The target was UPF0342 protein LCA_0622 from Latilactobacillus sakei subsp. sakei.

Target sequence: MTVNIYDDANQMATNLQTLPQFLGLQNAFAALKKDDIAFTMFKKFQTQQMTLQQKQMQGEELTDDEIQEIQELAQKIGDIDAIKNLMEQERQLSQLMDELNQIISKPIADIYQG

Starting nanobody, numbered sequentially along its chain: EVQLLESGGGEVQPGGSLRLSCAASGFISSLTDDSWYRQAPGKQREWVSVIEYDGTTEYAESVKGRFTISRDNAKNTLYLQMSSLRAEDTAVYYCAKYLLGSFFGRDKYWGQGTLVTVKP

No experiment stands behind these structures or binding outcomes; all are computed predictions.

## Step 1: positions 52 and 101

With arginine in place of the binder's Glu52 (CDR2) and leucine in place of Gly101 (CDR3), predicted affinity rose sharply, and this design became the incumbent. Gly101 had offered only backbone hydrogen bonds, to target Gln46 and Glu90. Leu101 kept the latter and nestled among target Phe42, Phe45, Ile77, Ile83, Leu86 and Met87. Position 52 traded one like-charged target neighbour, Glu88, for another, Arg91. Filling the hydrophobic pocket seemed the likelier source of the gain, although the changes were not separated.

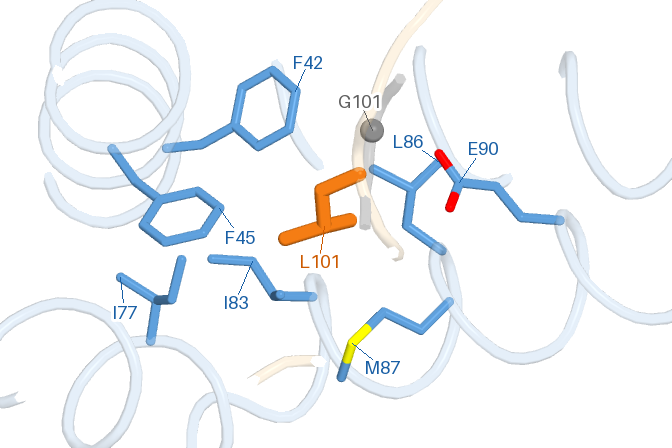
Leucine (orange) in place of Gly101 (gray), with target residues in blue, including Phe42, Phe45, Ile77, Leu86 and Met87. These views use one predicted model apiece and draw its polar contacts as dashes; the discussion ignores those that don't recur across predictions.

## Step 2: positions 52 and 103

Aspartate in place of Arg52, together with tryptophan in place of Phe103 in CDR3, left predicted affinity about level, and the incumbent stayed. Asp52 removed the like-charge pairing with target Arg91 but hardly reached that residue. Phe103 had rested on target Gln46, whereas Trp103 found no lasting partner. Either both changes mattered little or their effects cancelled.

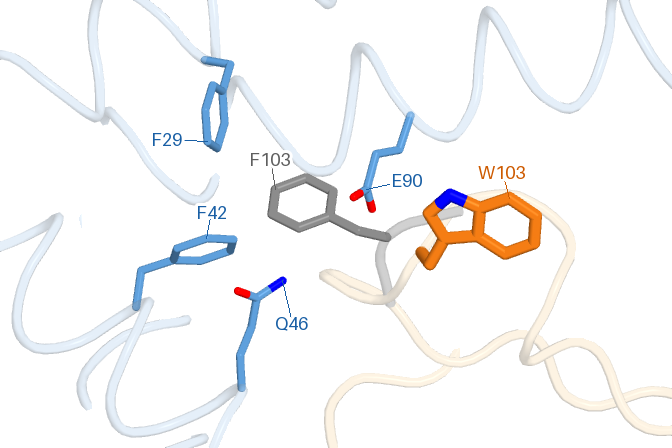
Tryptophan in place of Phe103, with target Phe29, Phe42, Gln46 and Glu90.

## Step 3: position 103

Proline in place of Phe103 was predicted to boost binding slightly and was carried forward. Where phenylalanine had met only target Gln46, proline also lay against Gln49 and Met50, and the binder's neighbouring Phe104 gained contact with target Met50 and Gln53. The compact, backbone-restricting ring may have seated CDR3 more closely along this helix, although the binder's Phe27 and Leu101 lost target Ile67 and Ile83, respectively.

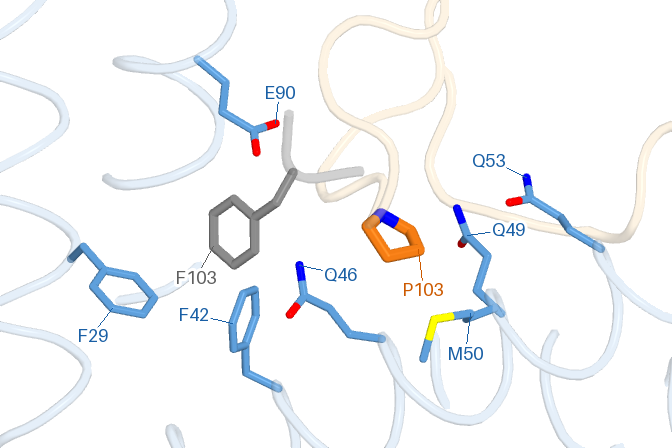
Proline in place of Phe103, with target residues including Gln46, Gln49, Met50 and Gln53.

## Step 4: position 108

Predicted affinity held steady with asparagine in place of Lys108 in CDR3, and the change was not kept. Lysine had formed a salt bridge with target Asp98, which the shorter, neutral asparagine only grazed. New hydrogen bonds, from binder Arg106 to target Ser94 and from binder Tyr109 to target Gln53, may have compensated, or the bridge may have been worth little.

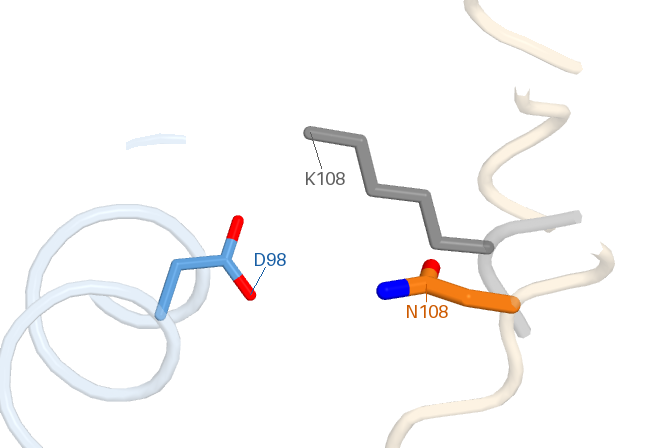
Asparagine in place of Lys108, with target Asp98.

## Step 5: positions 98 and 102

When CDR3 received phenylalanine in place of Tyr98 and glycine in place of Ser102, predicted affinity rose, and both entered the incumbent. Tyr98 had leaned on target Ser94; without the hydroxyl, the ring also met Glu90 and Arg91. Gly102, like the serine, only brushed the target, but the adjacent Leu101 gained a backbone hydrogen bond to target Gln49, while Pro103 left target Gln46. Either broader ring packing or glycine's backbone freedom could have helped.

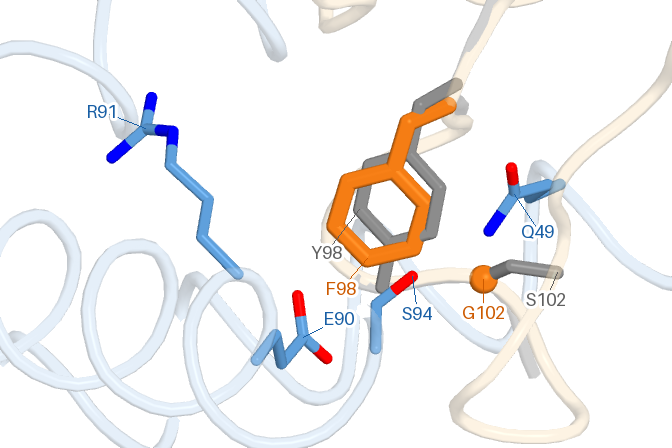
Phenylalanine in place of Tyr98 and glycine in place of Ser102, with target Gln49, Glu90, Arg91 and Ser94.

## Step 6: positions 100 and 101

Methionine in place of both Leu100 and Leu101 in CDR3 was predicted to diminish binding, so the leucines remained. Met100 touched the same target residues as before, Met87 and Arg91. Met101 still occupied the pocket and even reached target Ile83, but lost the backbone hydrogen bond to Gln49. Methionine is more flexible than branched leucine and may have cost more to hold still, though this step could not apportion the loss.

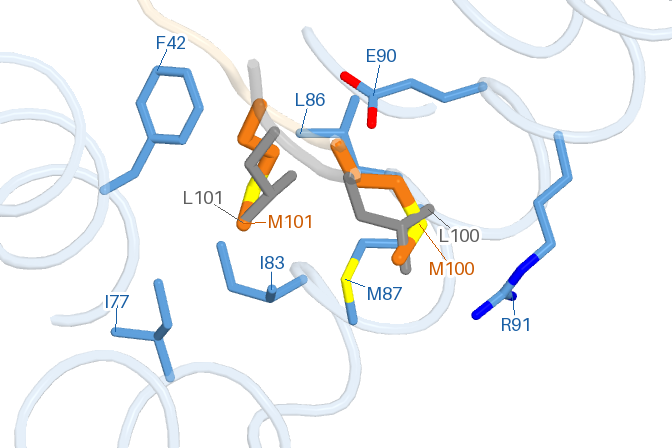
Methionine in place of Leu100 and Leu101, with target residues including Phe42, Ile83, Met87 and Arg91.

## Step 7: position 98

Predicted affinity fell slightly with arginine in place of Phe98, and the incumbent stood. The binder's aromatic ring had spanned target Glu90, Arg91 and Ser94. Arginine retained only Arg91 and brought a positive charge close to it, so repulsion and reduced packing were both plausible causes. In CDR1, Ile28 also withdrew from target Leu52, Gln53 and Leu62, and Phe27 took over the two leucines.

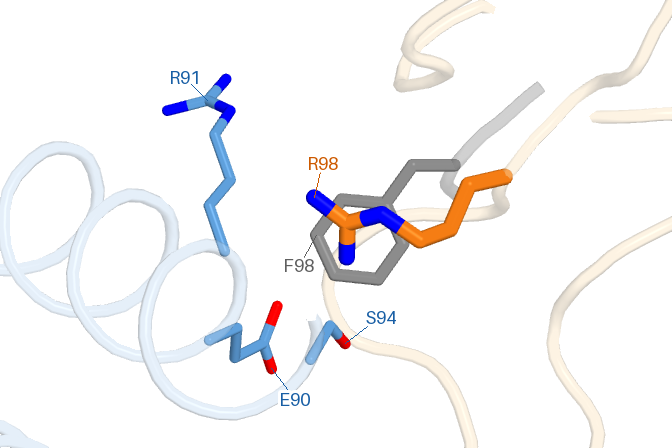
Arginine in place of Phe98, with target Glu90, Arg91 and Ser94.

## Step 8: position 33

Asparagine in place of Asp33 in CDR1 was predicted to diminish binding and was set aside. Aspartate had made a salt bridge with target Arg91; asparagine scarcely contacted it, and the nanobody shifted on the target. Because the two side chains are almost the same size, the result pointed to the negative charge, which probably helped fix the binder's orientation.

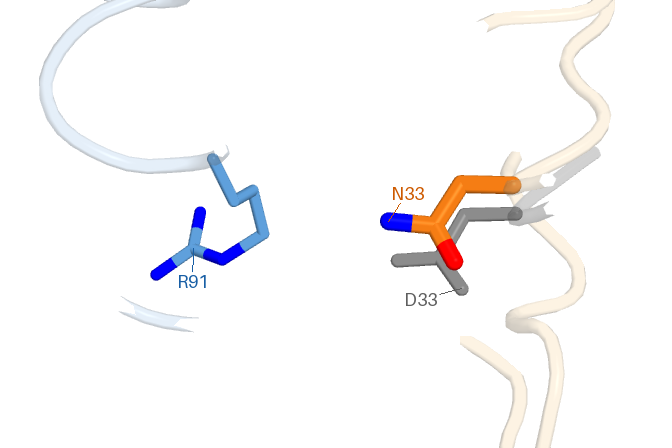
Asparagine in place of Asp33, with target Arg91.

## Step 9: position 101

With methionine in place of Leu101 as the only change, predicted affinity fell, and leucine was retained. Met101 preserved all of leucine's pocket contacts and the backbone hydrogen bonds to target Gln49 and Glu90, and it added Ile83. The hydrogen bond lost in step 6 was therefore not needed for a decline. The contacts alone did not explain the result; leucine's branched shape and lower flexibility may have suited the pocket better.

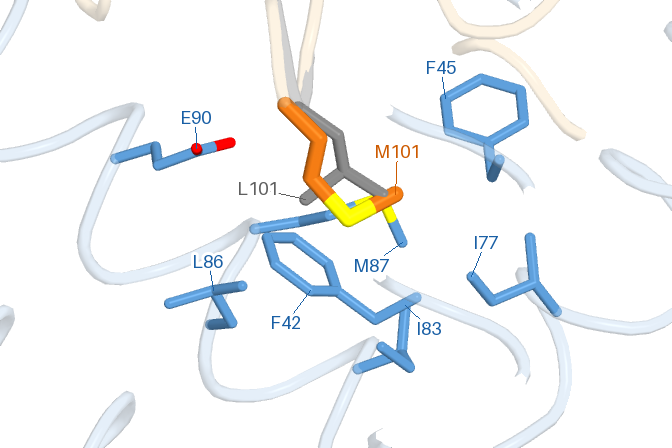
Methionine in place of Leu101, with target residues including Phe42, Phe45, Ile77, Ile83 and Leu86.

## Step 10: position 108

Arginine in place of Lys108 made no appreciable difference to predicted affinity and was not adopted. Although still positive, the binder's side chain exchanged its salt bridge with target Asp98 for a hydrogen bond to Ser94. Together with the asparagine result, this suggested that the bridge was dispensable, as ion pairs competing with water often are.

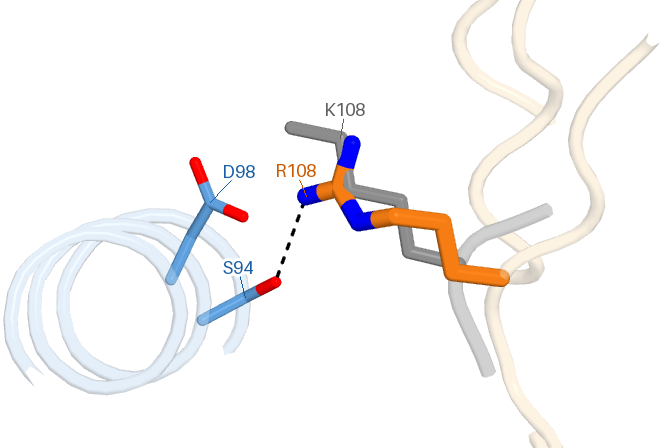
Arginine in place of Lys108, with target Ser94 and Asp98.

## Step 11: positions 53 and 100

The combination of arginine in place of Tyr53 (CDR2) and tryptophan in place of Leu100 (CDR3) was predicted to diminish binding, and neither was kept. Arg53 preserved tyrosine's hydrogen bond to the backbone of target Gly78 and added a salt bridge to Asp79, but gave up Met87. Trp100 spread beyond target Met87 and Arg91 onto Glu90 and Ser94, while the binder's Phe98 lost its hold there. The bulky indole may have crowded out that neighbour, although either change could have been responsible. A further new salt bridge, from binder Arg52 to target Glu88, did not rescue the pair.

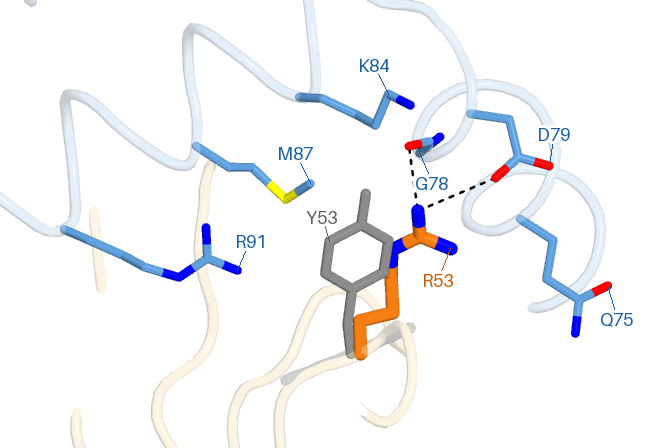
Arginine in place of Tyr53, with target residues including Gly78, Asp79, Lys84 and Met87.

## Step 12: position 103

Asparagine in place of Pro103 made predicted affinity fall, so proline stayed. The ring had lain against target Gln49 and Met50, whereas asparagine made a hydrogen bond to Gln46. That polar contact apparently did not repay the lost packing or backbone restraint, in keeping with proline's earlier small advantage over phenylalanine.

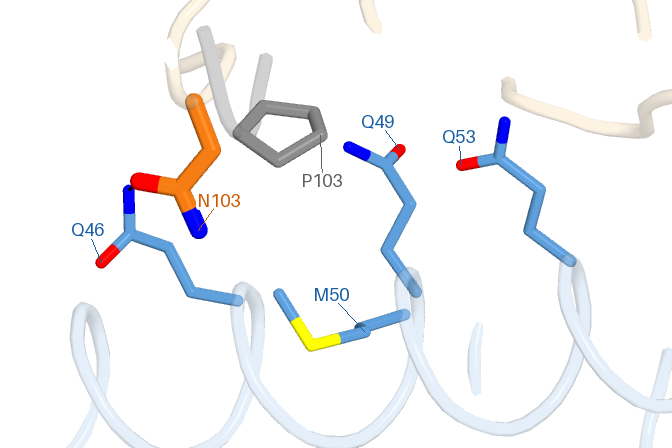
Asparagine in place of Pro103, with target Gln46, Gln49, Met50 and Gln53.

## Step 13: positions 28 and 29

With threonine in place of Ile28 and tyrosine in place of Ser29, both in CDR1, predicted affinity was essentially unchanged, and the incumbent remained. Ile28 had covered target Leu52, Gln53, Gln56, Leu62 and Ile70; threonine instead made hydrogen bonds to Gln49 and Gln56. Tyr29 pressed against target Phe45 and Gln49, which serine had only skimmed, but the binder's Leu101 lost its contacts with those same residues. Gains and losses may have balanced.

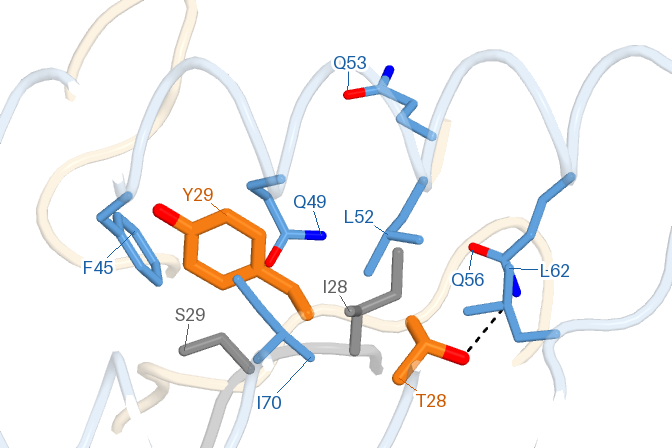
Threonine in place of Ile28 and tyrosine in place of Ser29, with target residues including Phe45, Gln49, Leu52 and Gln56.

## Step 14: position 98

Restoring tyrosine in place of Phe98 left predicted affinity about the same, and phenylalanine was retained. The ring again touched only target Ser94, giving up Glu90 and Arg91 at no evident cost. Because this reversal separated the changes of step 5, it suggested that the binder's Gly102 had supplied most of that gain, perhaps through loop geometry.

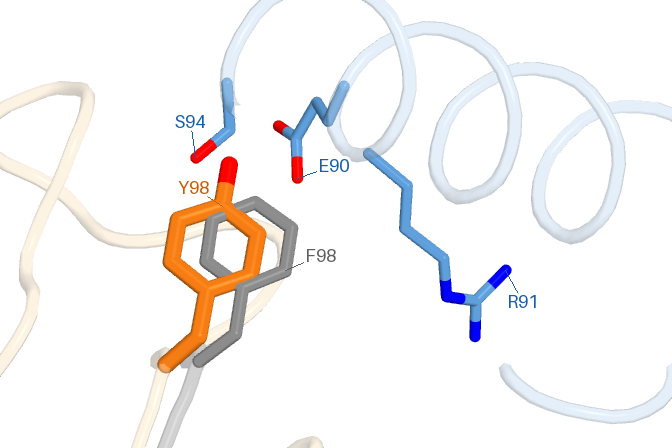
Tyrosine in place of Phe98, with target Glu90, Arg91 and Ser94.

## Step 15: position 31

Predicted affinity fell with aspartate in place of Leu31 in CDR1, and the change was discarded. Leucine had contacted target Phe45, Ala74 and Ile77, at the edge of the pocket holding the binder's Leu101. Aspartate kept only Ala74. The likely penalty was lost hydrophobic packing, plus the cost of drawing a charge out of water onto a nonpolar surface.

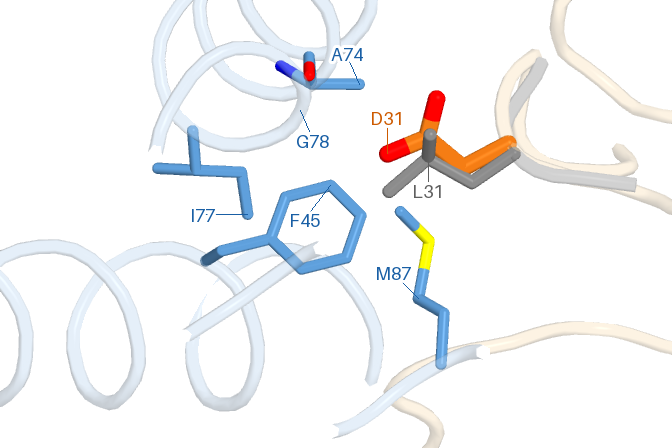
Aspartate in place of Leu31, with target Phe45, Ala74, Ile77, Gly78 and Met87.

## Step 16: position 29

Threonine in place of Ser29 was predicted to boost binding, giving a new incumbent. Serine had made only glancing contact with target Phe45 and Gln49; threonine, larger by a methyl group, settled against both and against Ile70. It probably filled a small gap, and unlike the design containing Tyr29, this one left the contacts of binder Leu101 intact. Binder Phe27 also gained target Leu62, Ile67 and Ile70 as Ile28 withdrew, but similar exchanges had accompanied neutral and unfavorable steps, making that a weak explanation.

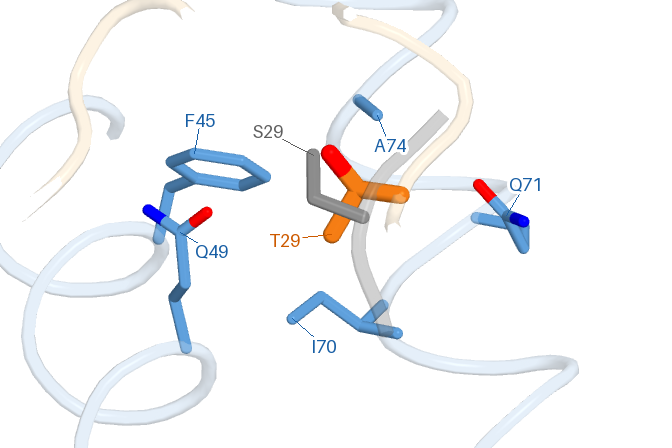
Threonine in place of Ser29, with target Phe45, Gln49, Ile70, Gln71 and Ala74.

## Step 17: position 30

With leucine in place of Ser30 in CDR1, predicted affinity fell, and serine was kept. Ser30 had hydrogen-bonded to target Gln71 through both its backbone and its hydroxyl. Leucine replaced those bonds with packing against target Phe45, Ile70 and Gln71, while the binder's Phe27 lost target Leu62, Ile67 and Ile70. The added nonpolar surface seemed a poor trade for well-placed hydrogen bonds.

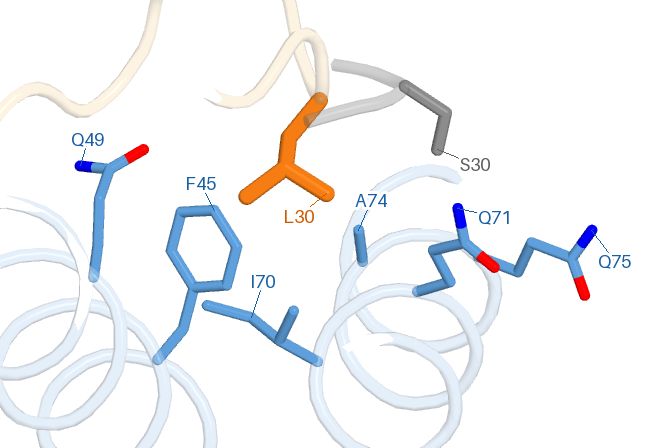
Leucine in place of Ser30, with target residues including Phe45, Ile70 and Gln71.

## The final design

The best design overall came from step 16, and its predicted affinity was far above that of the starting nanobody. It differed from the start by Thr29, Arg52, Phe98, Leu101, Gly102 and Pro103, and its interface was modelled with confidence.

Final sequence: EVQLLESGGGEVQPGGSLRLSCAASGFITSLTDDSWYRQAPGKQREWVSVIRYDGTTEYAESVKGRFTISRDNAKNTLYLQMSSLRAEDTAVYYCAKFLLLGPFGRDKYWGQGTLVTVKP

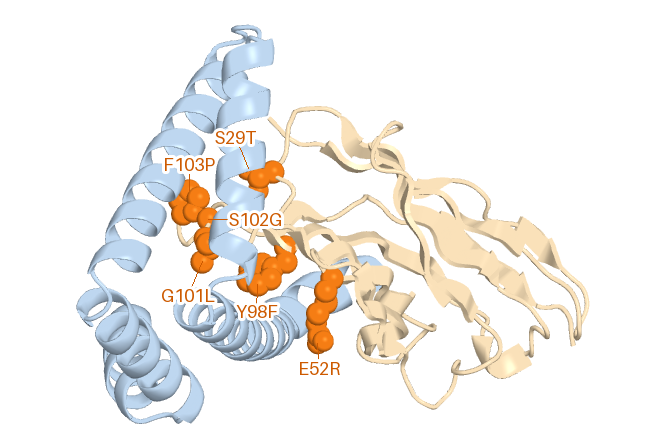
The whole final complex, with the target in pale blue, the binder in pale orange and side chains that differ from the start as orange spheres.

## What the predictions favored

The predictions favored leucine at binder position 101, in the target pocket formed by Phe42, Phe45, Ile77, Leu86 and Met87, with the binder's hydrophobic Leu31 alongside. Glycine at 102 and proline at 103 appeared to shape the adjoining loop. CDR1 did best with a compact threonine at 29, a serine at 30 bonding to target Gln71, and a negative charge at 33 facing target Arg91.

The binder's Phe27, Tyr53 and Leu100 added packing, although their individual worth was not isolated. Position 98 accepted phenylalanine or tyrosine, position 108 tolerated losing its salt bridge, and no charge preference was established at 52.

On the binder, the predictions argued against methionine at 101, aspartate at 31, leucine at 30, asparagine at 33 or 103, the pairing of Arg53 with Trp100 and, more mildly, arginine at 98 beside target Arg91. Extra contacts alone did not reliably raise predicted affinity; the favored side chains matched the local shape and polarity of the target.